Fitting an antibody Fv to a leucine-rich face of an acyl carrier protein

The chemical problem here is how to cover a greasy patch with a polar rim. The target, an acyl carrier protein from Micromonosporaceae, presents a row of helical leucines beside a loop that mixes hydrophobic and acidic side chains. Leucines offer shape but no side-chain hydrogen bonds, so a binder has to fit them closely while accommodating the carboxylates next door.

Target sequence: MPTGTADRATVADTVKRLAIAHSKLTISTDGITEAEPLAGPLLDVTSLGLLTVLLKIEEELGVTLPDDLFSAPLPRTVGDLVDLVQRAAR

Starting Fv: VH: EVQLVQSGAEVKKPGSSVKVSCKASGGTFSNLVLNWVRQAPGQGLEWMGGIMPRWDLINYAQKFQGRVTITADESTSTAYMELSSLRSEDTAVYFCARLLYEDGDGLDIWGQGTMVTVSS VL: QSVLTQPPSASGTPGLRVTISCSGSSSNTRGLSVNWYQHLPGTAPKLLIHSNTNRPSGVPDRFSGSKSGTSASLAISGLQSEDEADYYCAALVGDNITTVFGGGTKLTVL

This is the structural model for those sequences.
């Protein structure tokens, strides 16, 4: 896929927006930082919810996340997820 | 729409193994989260394990750990549950079911069930 | 501990309302999404309620779910003789795809 989707700002905005939408929050992406825990009290992205978010990220950004994703430590924060997605986009 | 069709009834001897198949049609097979649930006569529903083929995500109920193996074959859109070292108490109807995870949750689509009888 | 406790039986009168309870441990059921299933002998279970309160398409609106703290309830209003079945609560717990079922409640319609 084109390298334009690997821009960190675009990836971060997409990750935040999809996590916010999953959690049914009405805040803007500026309302959360990359340090925000995915499974924390604000976002409340459960283990099952993470599957949904990951699939939507793949669809929206046209990336393919690693087949062994669940063999390694899962992302804990928004930033961890942004890092993972950005690496897959390269 | 997703549909799940299971293999036919089986009669097994104690100590043997059984492998039940669950063929999916509709949807994207690798993105399905397929679960195995059984019901022995006079007993409640019992979750055995599940698989998401996309990321080879597999979980088993502690009760069946070491005896159950759940696999998937993407080329045939078929999931399998194999239960080894069968005992008479493994006599049950075995179901596969899809776990909904987008815009909801729960086991919303079920196979027709496979009767497995373990007898000497 | 991921145990869901249901009464083993319940009974109701045709045309009236019955509720079936489902209780979990305080820490394990806070934030959990509770499902309800109807199971008629000889058939596959049927999802009645997901996400605590949502009815899938095709489920009559006389079936309703609720949750308060660590407890959940299935209510059936306008009770009919065909509602006589086993009812199970269930929840997704702990990890990515694990489901825990309650012990089930046999509903008798008198």
């Amino acid at each position: 896929m084109p390298t334009g989707t690997a821009d960190r700002a675009t990836v971060a905005d997409t990750v935040k927006r999809l996590a916010i939408a999953h959690s049914k929050l009405t805040i803007s992406t500026d309302g959360i930082t990359e340090a925000e825990p995915l499974a924390g009290p604000l976002l409340d992205v459960t283990s099952l919810g993470l599957l949904t978010v990951l699939l939507k990220i793949e669809e929206e950004l046209g990336v393919t996340l690693p087949d062994d994703l669940f063999s390694a430590p899962l992302p804990r924060t928004v930033g961890d997820l942004v890092d993972l997605v950005q690496r897959a986009a390269r | 729409e997703v549909q799940l069709v299971q293999s036919g009834a089986e009669v097994k001897k104690p100590g043997s193994s059984v492998k039940v198949s669950c063929k999916a049609s509709g949807g994207t097979f690798s993105n399905l989260v397929l679960n195995w649930v059984r019901q022995a006569p006079g007993q409640g529903l019992e979750w055995m394990g599940g698989i998401m083929p996309r990321w080879d995500l597999i979980n088993y109920a502690q009760k069946f750990q070491g005896r159950v193996t759940i696999t998937a074959d993407e080329s045939t859109s078929t999931a399998y549950m194999e239960l080894s070292s069968l005992r008479s108490e493994d006599t049950a109807v075995y179901f596969c079911a899809r776990l909904l995870y987008e815009d909801g949750d729960g086991l919303d689509i079920w196979g027709q069930g496979t009767m497995v009888t373990v007898s000497s | 501990q991921s145990v869901l406790t249901q009464p083993p039986s319940a009974s109701g009168t045709p045309g009236l309302r019955v509720t079936i309870s489902c209780s979990g441990s305080s820490s394990n059921t806070r934030g959990l999404s509770v499902n309800w299933y109807q199971h008629l002998p000889g058939t596959a279970p049927k999802l009645l309620i997901h996400s605590n309160t949502n009815r899938p398409s095709g489920v009559p609106d006389r079936f309703s779910g609720s949750k308060s703290g660590t407890s959940a309830s299935l209510a059936i209003s306008g009770l009919q003789s065909e509602d006589e079945a086993d009812y199970y609560c269930a929840a997704l717990v702990g990890d990515n795809i694990t489901t825990v079922f309650g012990g089930g409640t046999k509903l008798t319609v008198l």

HC and LC denote the binder's heavy and light chains, numbered sequentially along each chain and not by an antibody scheme. Residues without a chain label belong to the target. All structures here are computer models, and the effects on binding are predicted from them, not measured.

At the start, HC Trp55 in CDR-H2 lies across Leu51, Leu54, Leu55, Asp67, Leu69 and Phe70, flanked by HC Met52 and HC Leu57. HC Arg54 forms salt bridges with Glu58 and Asp67 and hydrogen-bonds to the Leu65 backbone. From CDR-H3, HC Leu99 meets Leu48 and HC Tyr101 runs along the helix, while CDR-L3 reaches Ser47 and Leu48. Each candidate is built on and compared with the reference, the best design so far, which is initially this Fv.

1. The binder with HC V33A/L99M is predicted to be a weaker hit than the reference. In CDR-H1, HC Val33 only grazes Leu51, and alanine makes no lasting contact. HC Leu99 sits against Leu48, which the more flexible methionine merely brushes. HC Leu57 also comes off Phe70, and HC Tyr101 off Leu48. The pair seems to loosen the hydrophobic fit, and neither edit is kept.

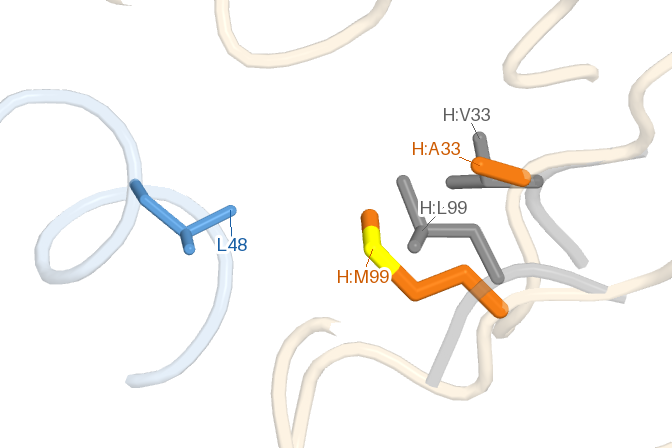
HC L99M/V33A near Leu48, with the old binder laid onto the new pose; old side chains are gray, new ones orange and target residues blue. The close-ups each come from a single predicted structure, whose polar contacts are dashed; some don't hold up in repeat predictions, and the text doesn't count them.

2. The likely effect of LC G94S/N96S is that binding gets stronger. LC Asn96 contacts and hydrogen-bonds to Ser47, whereas its serine replacement only skims it. LC position 94 stays at the fringe of Ser47 as either glycine or serine. These contacts don't explain a gain, though they suggest the asparagine's hydrogen bond is dispensable. Both edits go into the new reference.

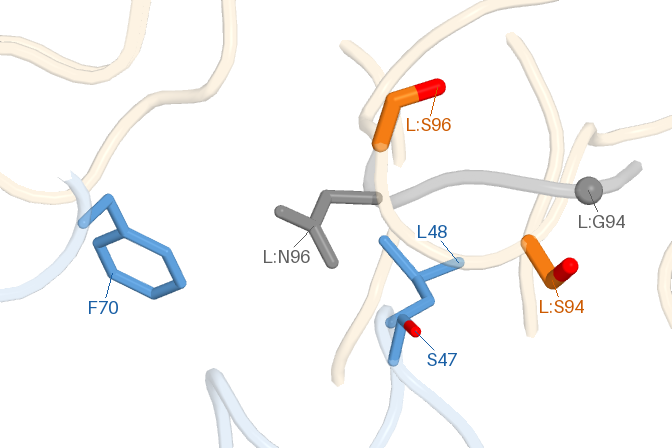
LC N96S/G94S beside Ser47, Leu48 and Phe70.

3. Here's my read on HC L99F with LC S94E: probably a loss in affinity. Phenylalanine meets Leu48 as leucine does, and the LC glutamate gives up the serine's faint touch on Ser47. HC Trp55 picks up Leu65, but HC Tyr101 loses Leu51. The larger ring may displace its CDR-H3 neighbour, although the two edits can't be separated here. The reference stands.

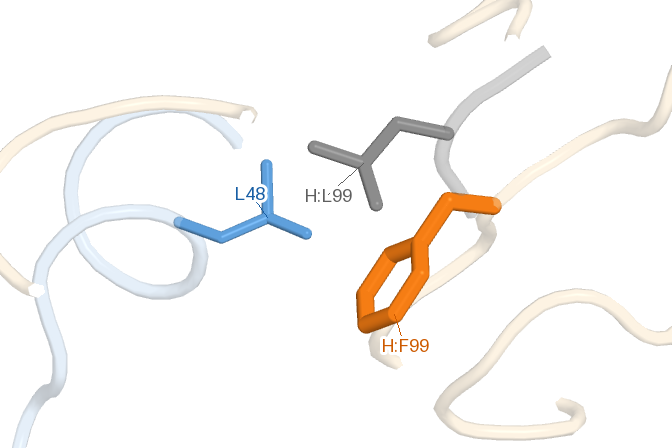
HC L99F next to Leu48.

4. For the variant with HC Y101I and LC S94E, we'd expect binding on par with the reference's. HC Tyr101 spans Leu48, Leu51, Thr52 and Leu55. Isoleucine retains only the packing against Leu48 and the backbone hydrogen bond to Thr52. Meanwhile the backbone of LC Glu94 bonds to Ser47, and HC Trp55 gains a hydrogen bond to the Pro66 backbone. Either these offset the lost packing or the tyrosine ring matters less than its reach suggests. Neither edit is adopted.

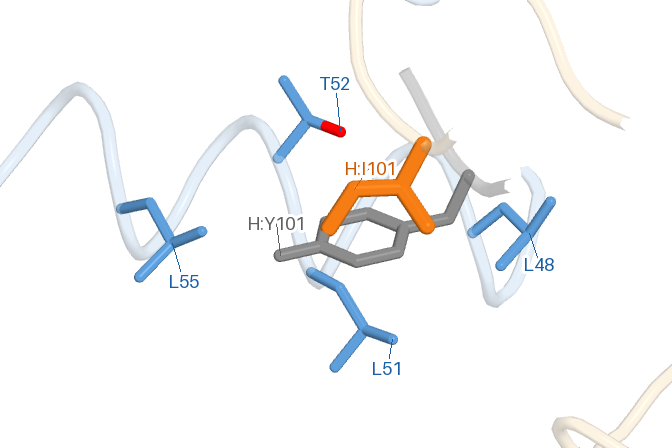
HC Y101I against Leu48, Leu51, Thr52 and Leu55.

5. The binder with HC M52V/W55F comes out as a weaker predicted hit than the reference. Valine still touches Leu51, as methionine does. Phenylalanine keeps the tryptophan's contacts with Leu51, Leu54, Leu69 and Phe70, but trades Leu55 for Asp67. Shrinking two neighbouring side chains may leave the hydrophobic centre underfilled, though this candidate can't say which edit is responsible. Both are dropped.

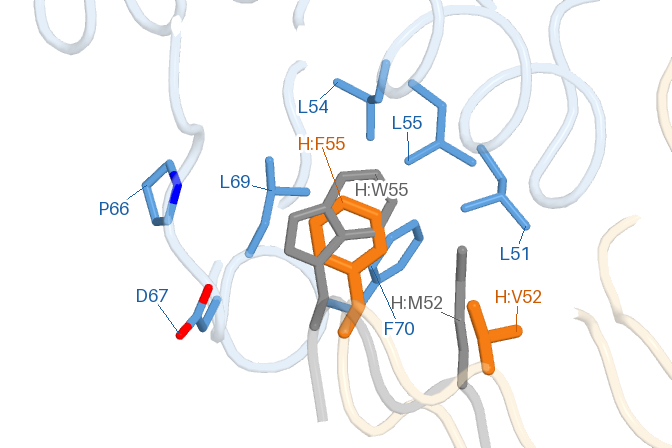
HC W55F/M52V with Leu51, Leu54, Leu55, Pro66, Asp67, Leu69 and Phe70.

6. The likely effect of HC V33I/L99F is that binding gets much weaker. HC position 33 exchanges a glancing contact with Leu51 for one with Leu48, and HC Phe99 only just reaches Leu48, where leucine sits snugly. HC Leu57 loses Phe70, and HC Tyr101 loses both Leu51 and its backbone hydrogen bond to Thr52. I suspect that two enlarged side chains near Leu48 prop the surfaces apart. The reference is unchanged.

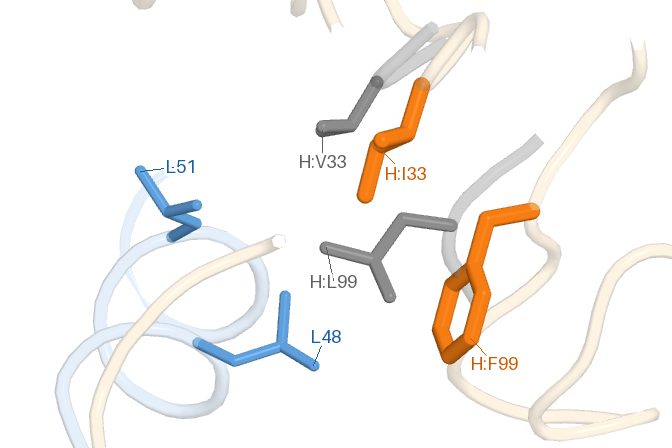
HC L99F/V33I near Leu48 and Leu51.

7. My read on HC L99Y/E102W is a probable loss in affinity. Tyrosine fails to hold the leucine's contact with Leu48. HC Glu102 rests on Thr52 alone, while tryptophan spreads over Leu18, His22, Thr52, Val53 and Lys56, and the binder shifts on the target. HC Trp55 gains a hydrogen bond to the Leu51 backbone, but HC Leu57 leaves Phe70 and HC Tyr101 leaves Leu48 and Leu51. New surface at the edge apparently doesn't repay the packing lost at the centre, and the edits are discarded.

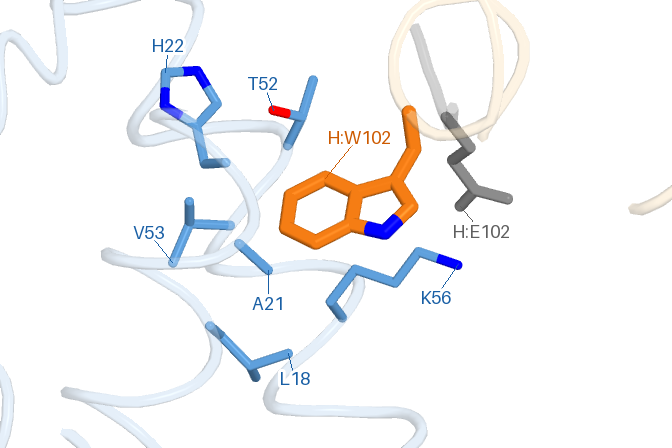
HC E102W among Leu18, Ala21, His22, Thr52, Val53 and Lys56, with the old binder laid onto the new pose.

8. With HC N31D/D56E/D103S and LC D95N, we'd expect binding far weaker than the reference's. Beforehand, HC Asn31 lies against Leu55, while HC Asp56, HC Asp103 and LC Asp95 lightly touch Asp67, Lys24 and Ser47, respectively. The variant has no reliable modelled placement, so there are no new contacts to read. Putting a carboxylate against Leu55 could be costly, but that is a guess among four edits. None is kept.

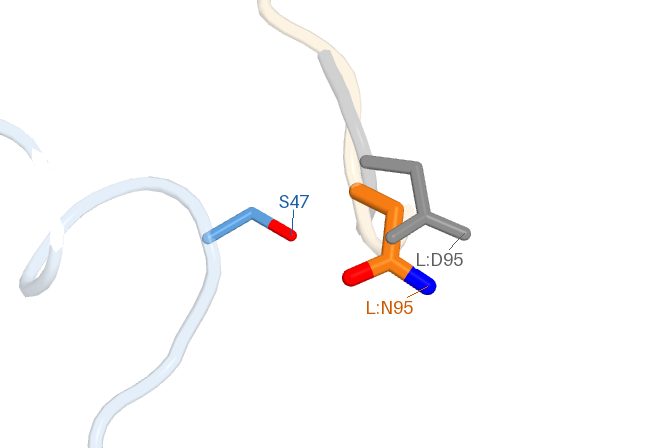
LC D95N near Ser47, with the variant laid onto the earlier design's pose.

9. The binder with HC S30R/Y101I is predicted to be a comparable hit to the reference. HC Ser30 has no stable partner, whereas arginine reaches Asp67 for a salt bridge. Isoleucine holds Leu48, Leu55 and the backbone hydrogen bond to Thr52, giving up the tyrosine's packing against Leu51 and Thr52. HC Leu57 now touches Leu51, and HC Trp55 bonds to the Pro66 backbone. Isoleucine again looks tolerable, and the extra salt bridge comes with no net gain, so the reference stays.

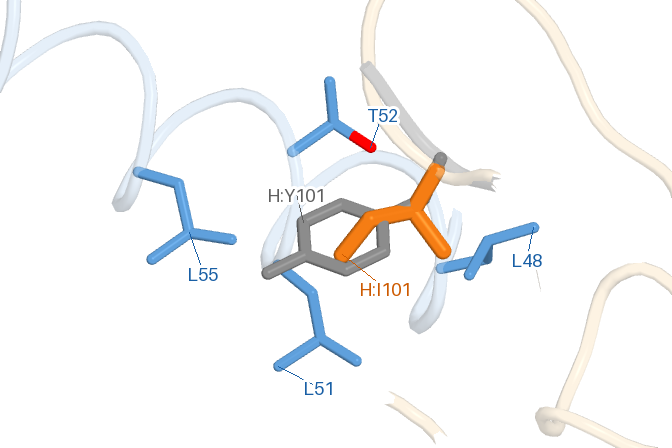
HC Y101I with Leu48, Leu51, Thr52 and Leu55, the old binder laid onto the new pose.

10. HC Y101R/E102L is likely to make binding much weaker. Arginine hydrogen-bonds to Thr52 and lies along Thr52 and Leu55, but abandons the tyrosine's contacts with Leu48 and Leu51. HC position 102, now leucine, moves from Thr52 to Leu55, Lys56 and Glu59. The binder settles differently, with HC Asn31 off Leu55 and HC Asp103 close to the like-charged Glu59. HC Leu57 gains Leu51 and HC Trp55 bonds to the Pro66 backbone, evidently not enough to compensate. A charged group is plausibly a poor cover for these leucines, and neither edit survives.

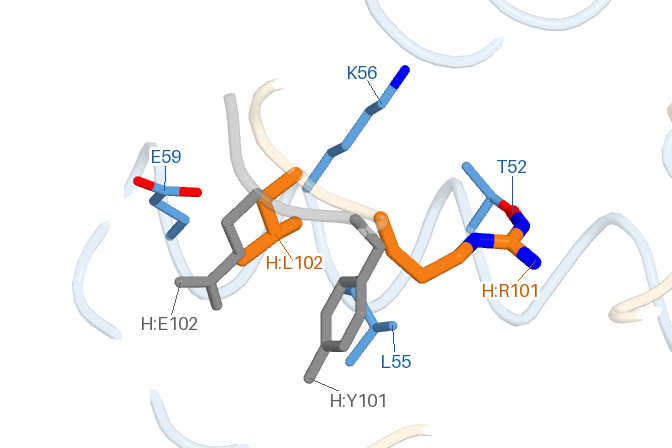
HC Y101R/E102L with Thr52, Leu55, Lys56 and Glu59, the old binder laid onto the new pose.

11. Here's how I read HC R54Y/D105K: probably a large loss in affinity. HC Arg54 ties together Glu58, Asp67 and the Leu65 backbone, while HC Asp105 only grazes Leu48. No trustworthy complex emerges for the variant. Tyrosine cannot form those salt bridges, so losing the arginine is the natural suspect, although the charge reversal in CDR-H3 may contribute. The reference holds.

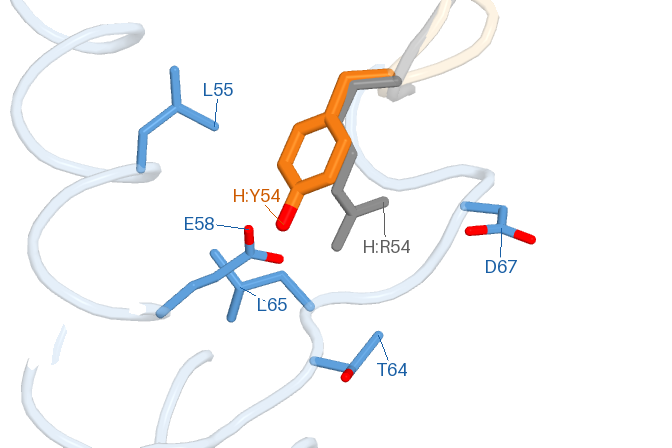
HC R54Y near Leu55, Glu58, Thr64, Leu65 and Asp67, with the variant laid onto the earlier design's pose.

12. For the variant with HC D56E and LC S96I, we'd expect binding stronger than the reference's. Where LC Ser96 only skims Ser47, isoleucine nestles against Ser47, Leu51, Phe70 and Leu74, extending the hydrophobic interface into CDR-L3. HC position 56 goes from brushing Asp67 to holding its carboxylate close to it, which should be unfavourable. I infer that the isoleucine drives the gain, though neither edit is tried alone. Both enter the new reference.

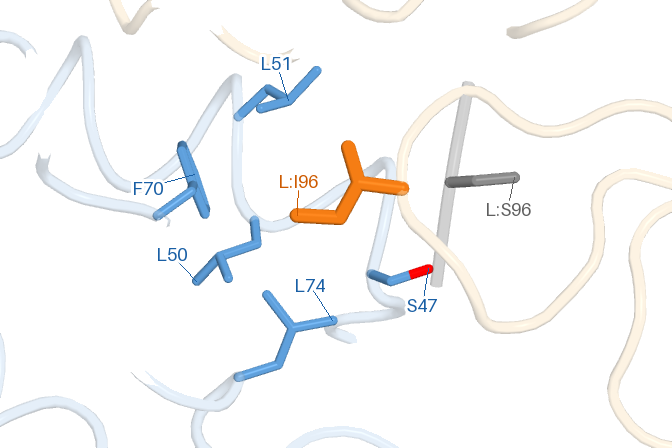
LC S96I with Ser47, Leu50, Leu51, Phe70 and Leu74.

13. The binder with HC S30R/W55F/L100E and LC S94E is a stronger predicted hit than the reference. Phenylalanine covers the same residues as tryptophan: Leu51, Leu54, Leu55, Leu69 and Phe70. HC Arg30, like the serine, has no lasting partner this time, and HC position 100 stays marginal to Leu48. LC Glu94 only brushes Ser47, without the backbone hydrogen bond that the serine makes in the reference, and HC Glu102 comes off Thr52. Nothing in these contacts accounts for the improvement, but the smaller ring evidently suffices in this setting, with HC Met52 present. All four edits are carried forward.

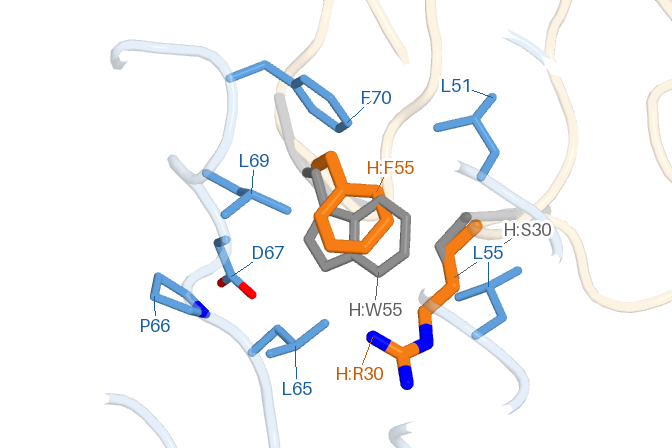
HC W55F/S30R with Leu51, Leu55, Leu65, Pro66, Asp67, Leu69 and Phe70.

14. The likely effect of HC M52V with LC T53N is that binding gets weaker. LC position 53, in CDR-L2, has no steady hold on the target either way. Valine still meets Leu51, but HC Tyr101 and LC Ile96 both lose it. HC Glu56 also loses its packing against Asp67, while HC Glu102 gains a salt bridge with Lys56. Together with candidate 5, this suggests that the longer methionine supports the fit around Leu51. Neither edit is retained.

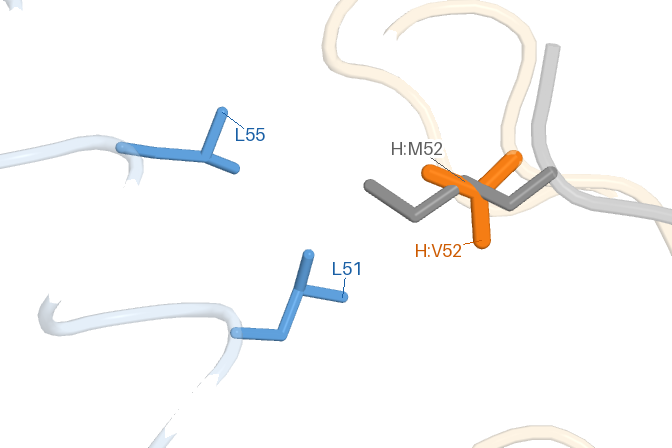
HC M52V beside Leu51 and Leu55.

15. My read on HC M52F/L57D/L99I/Y101F is that affinity probably falls sharply. In the reference, HC Met52 meets Leu51, HC Leu57 meets Phe70, HC Leu99 meets Leu48, and HC Tyr101 lines the helix. With all four replaced, the modelling yields no dependable binding arrangement. Aspartate facing Phe70 is the most obvious chemical mismatch, but the blame can't be apportioned. The reference is kept.

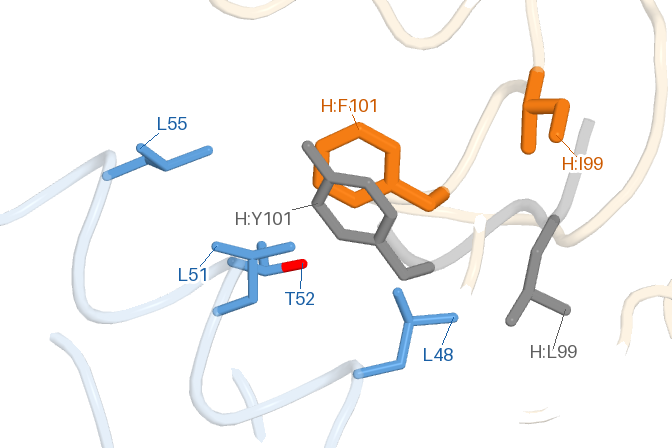
HC Y101F/L99I with Leu48, Leu51, Thr52 and Leu55.

The best design overall is candidate 13, which differs from the start by HC S30R/W55F/D56E/L100E and LC G94E/N96I. It is predicted to bind far better than the starting Fv, and its interface is modelled with confidence.

Final Fv: VH: EVQLVQSGAEVKKPGSSVKVSCKASGGTFRNLVLNWVRQAPGQGLEWMGGIMPRFELINYAQKFQGRVTITADESTSTAYMELSSLRSEDTAVYFCARLEYEDGDGLDIWGQGTMVTVSS VL: QSVLTQPPSASGTPGLRVTISCSGSSSNTRGLSVNWYQHLPGTAPKLLIHSNTNRPSGVPDRFSGSKSGTSASLAISGLQSEDEADYYCAALVEDIITTVFGGGTKLTVL

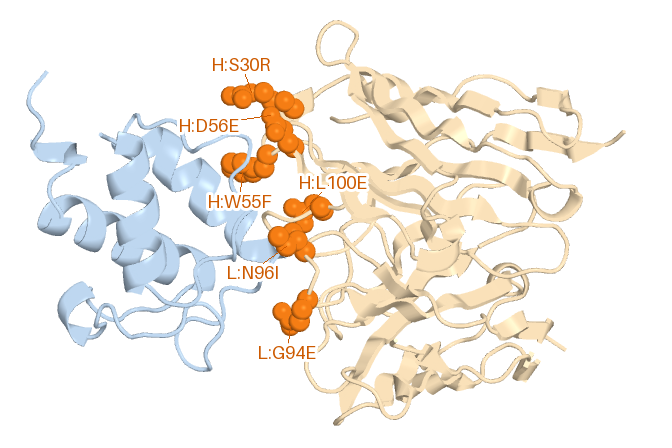
The whole final complex, with the target pale blue, the binder pale orange and the side chains that differ from the start as orange spheres.

For this target, the predictions favour a closely fitted hydrophobic cover centred on Leu51. That means an aromatic ring at HC 55, where phenylalanine can suffice, with methionine at HC 52, leucine at HC 57 against Phe70 and leucine at HC 99 against Leu48. At LC 96 they favour a branched hydrophobic side chain, isoleucine, reaching Leu51, Phe70 and Leu74. HC 101 appears to need a largely nonpolar side chain, tyrosine or isoleucine, with its backbone bonded to Thr52. At the rim, the favoured design keeps HC Arg54 between Glu58 and Asp67, and a neutral HC Asn31 against Leu55.

The predictions argue against shortening HC Met52, putting aromatic bulk at HC 99, placing charges against the hydrophobic patch, removing HC Arg54, or chasing peripheral contacts from HC 102 at the expense of the central fit. Every edit is tried in company, so these preferences remain inferences, best supported where the same pattern recurs across candidates.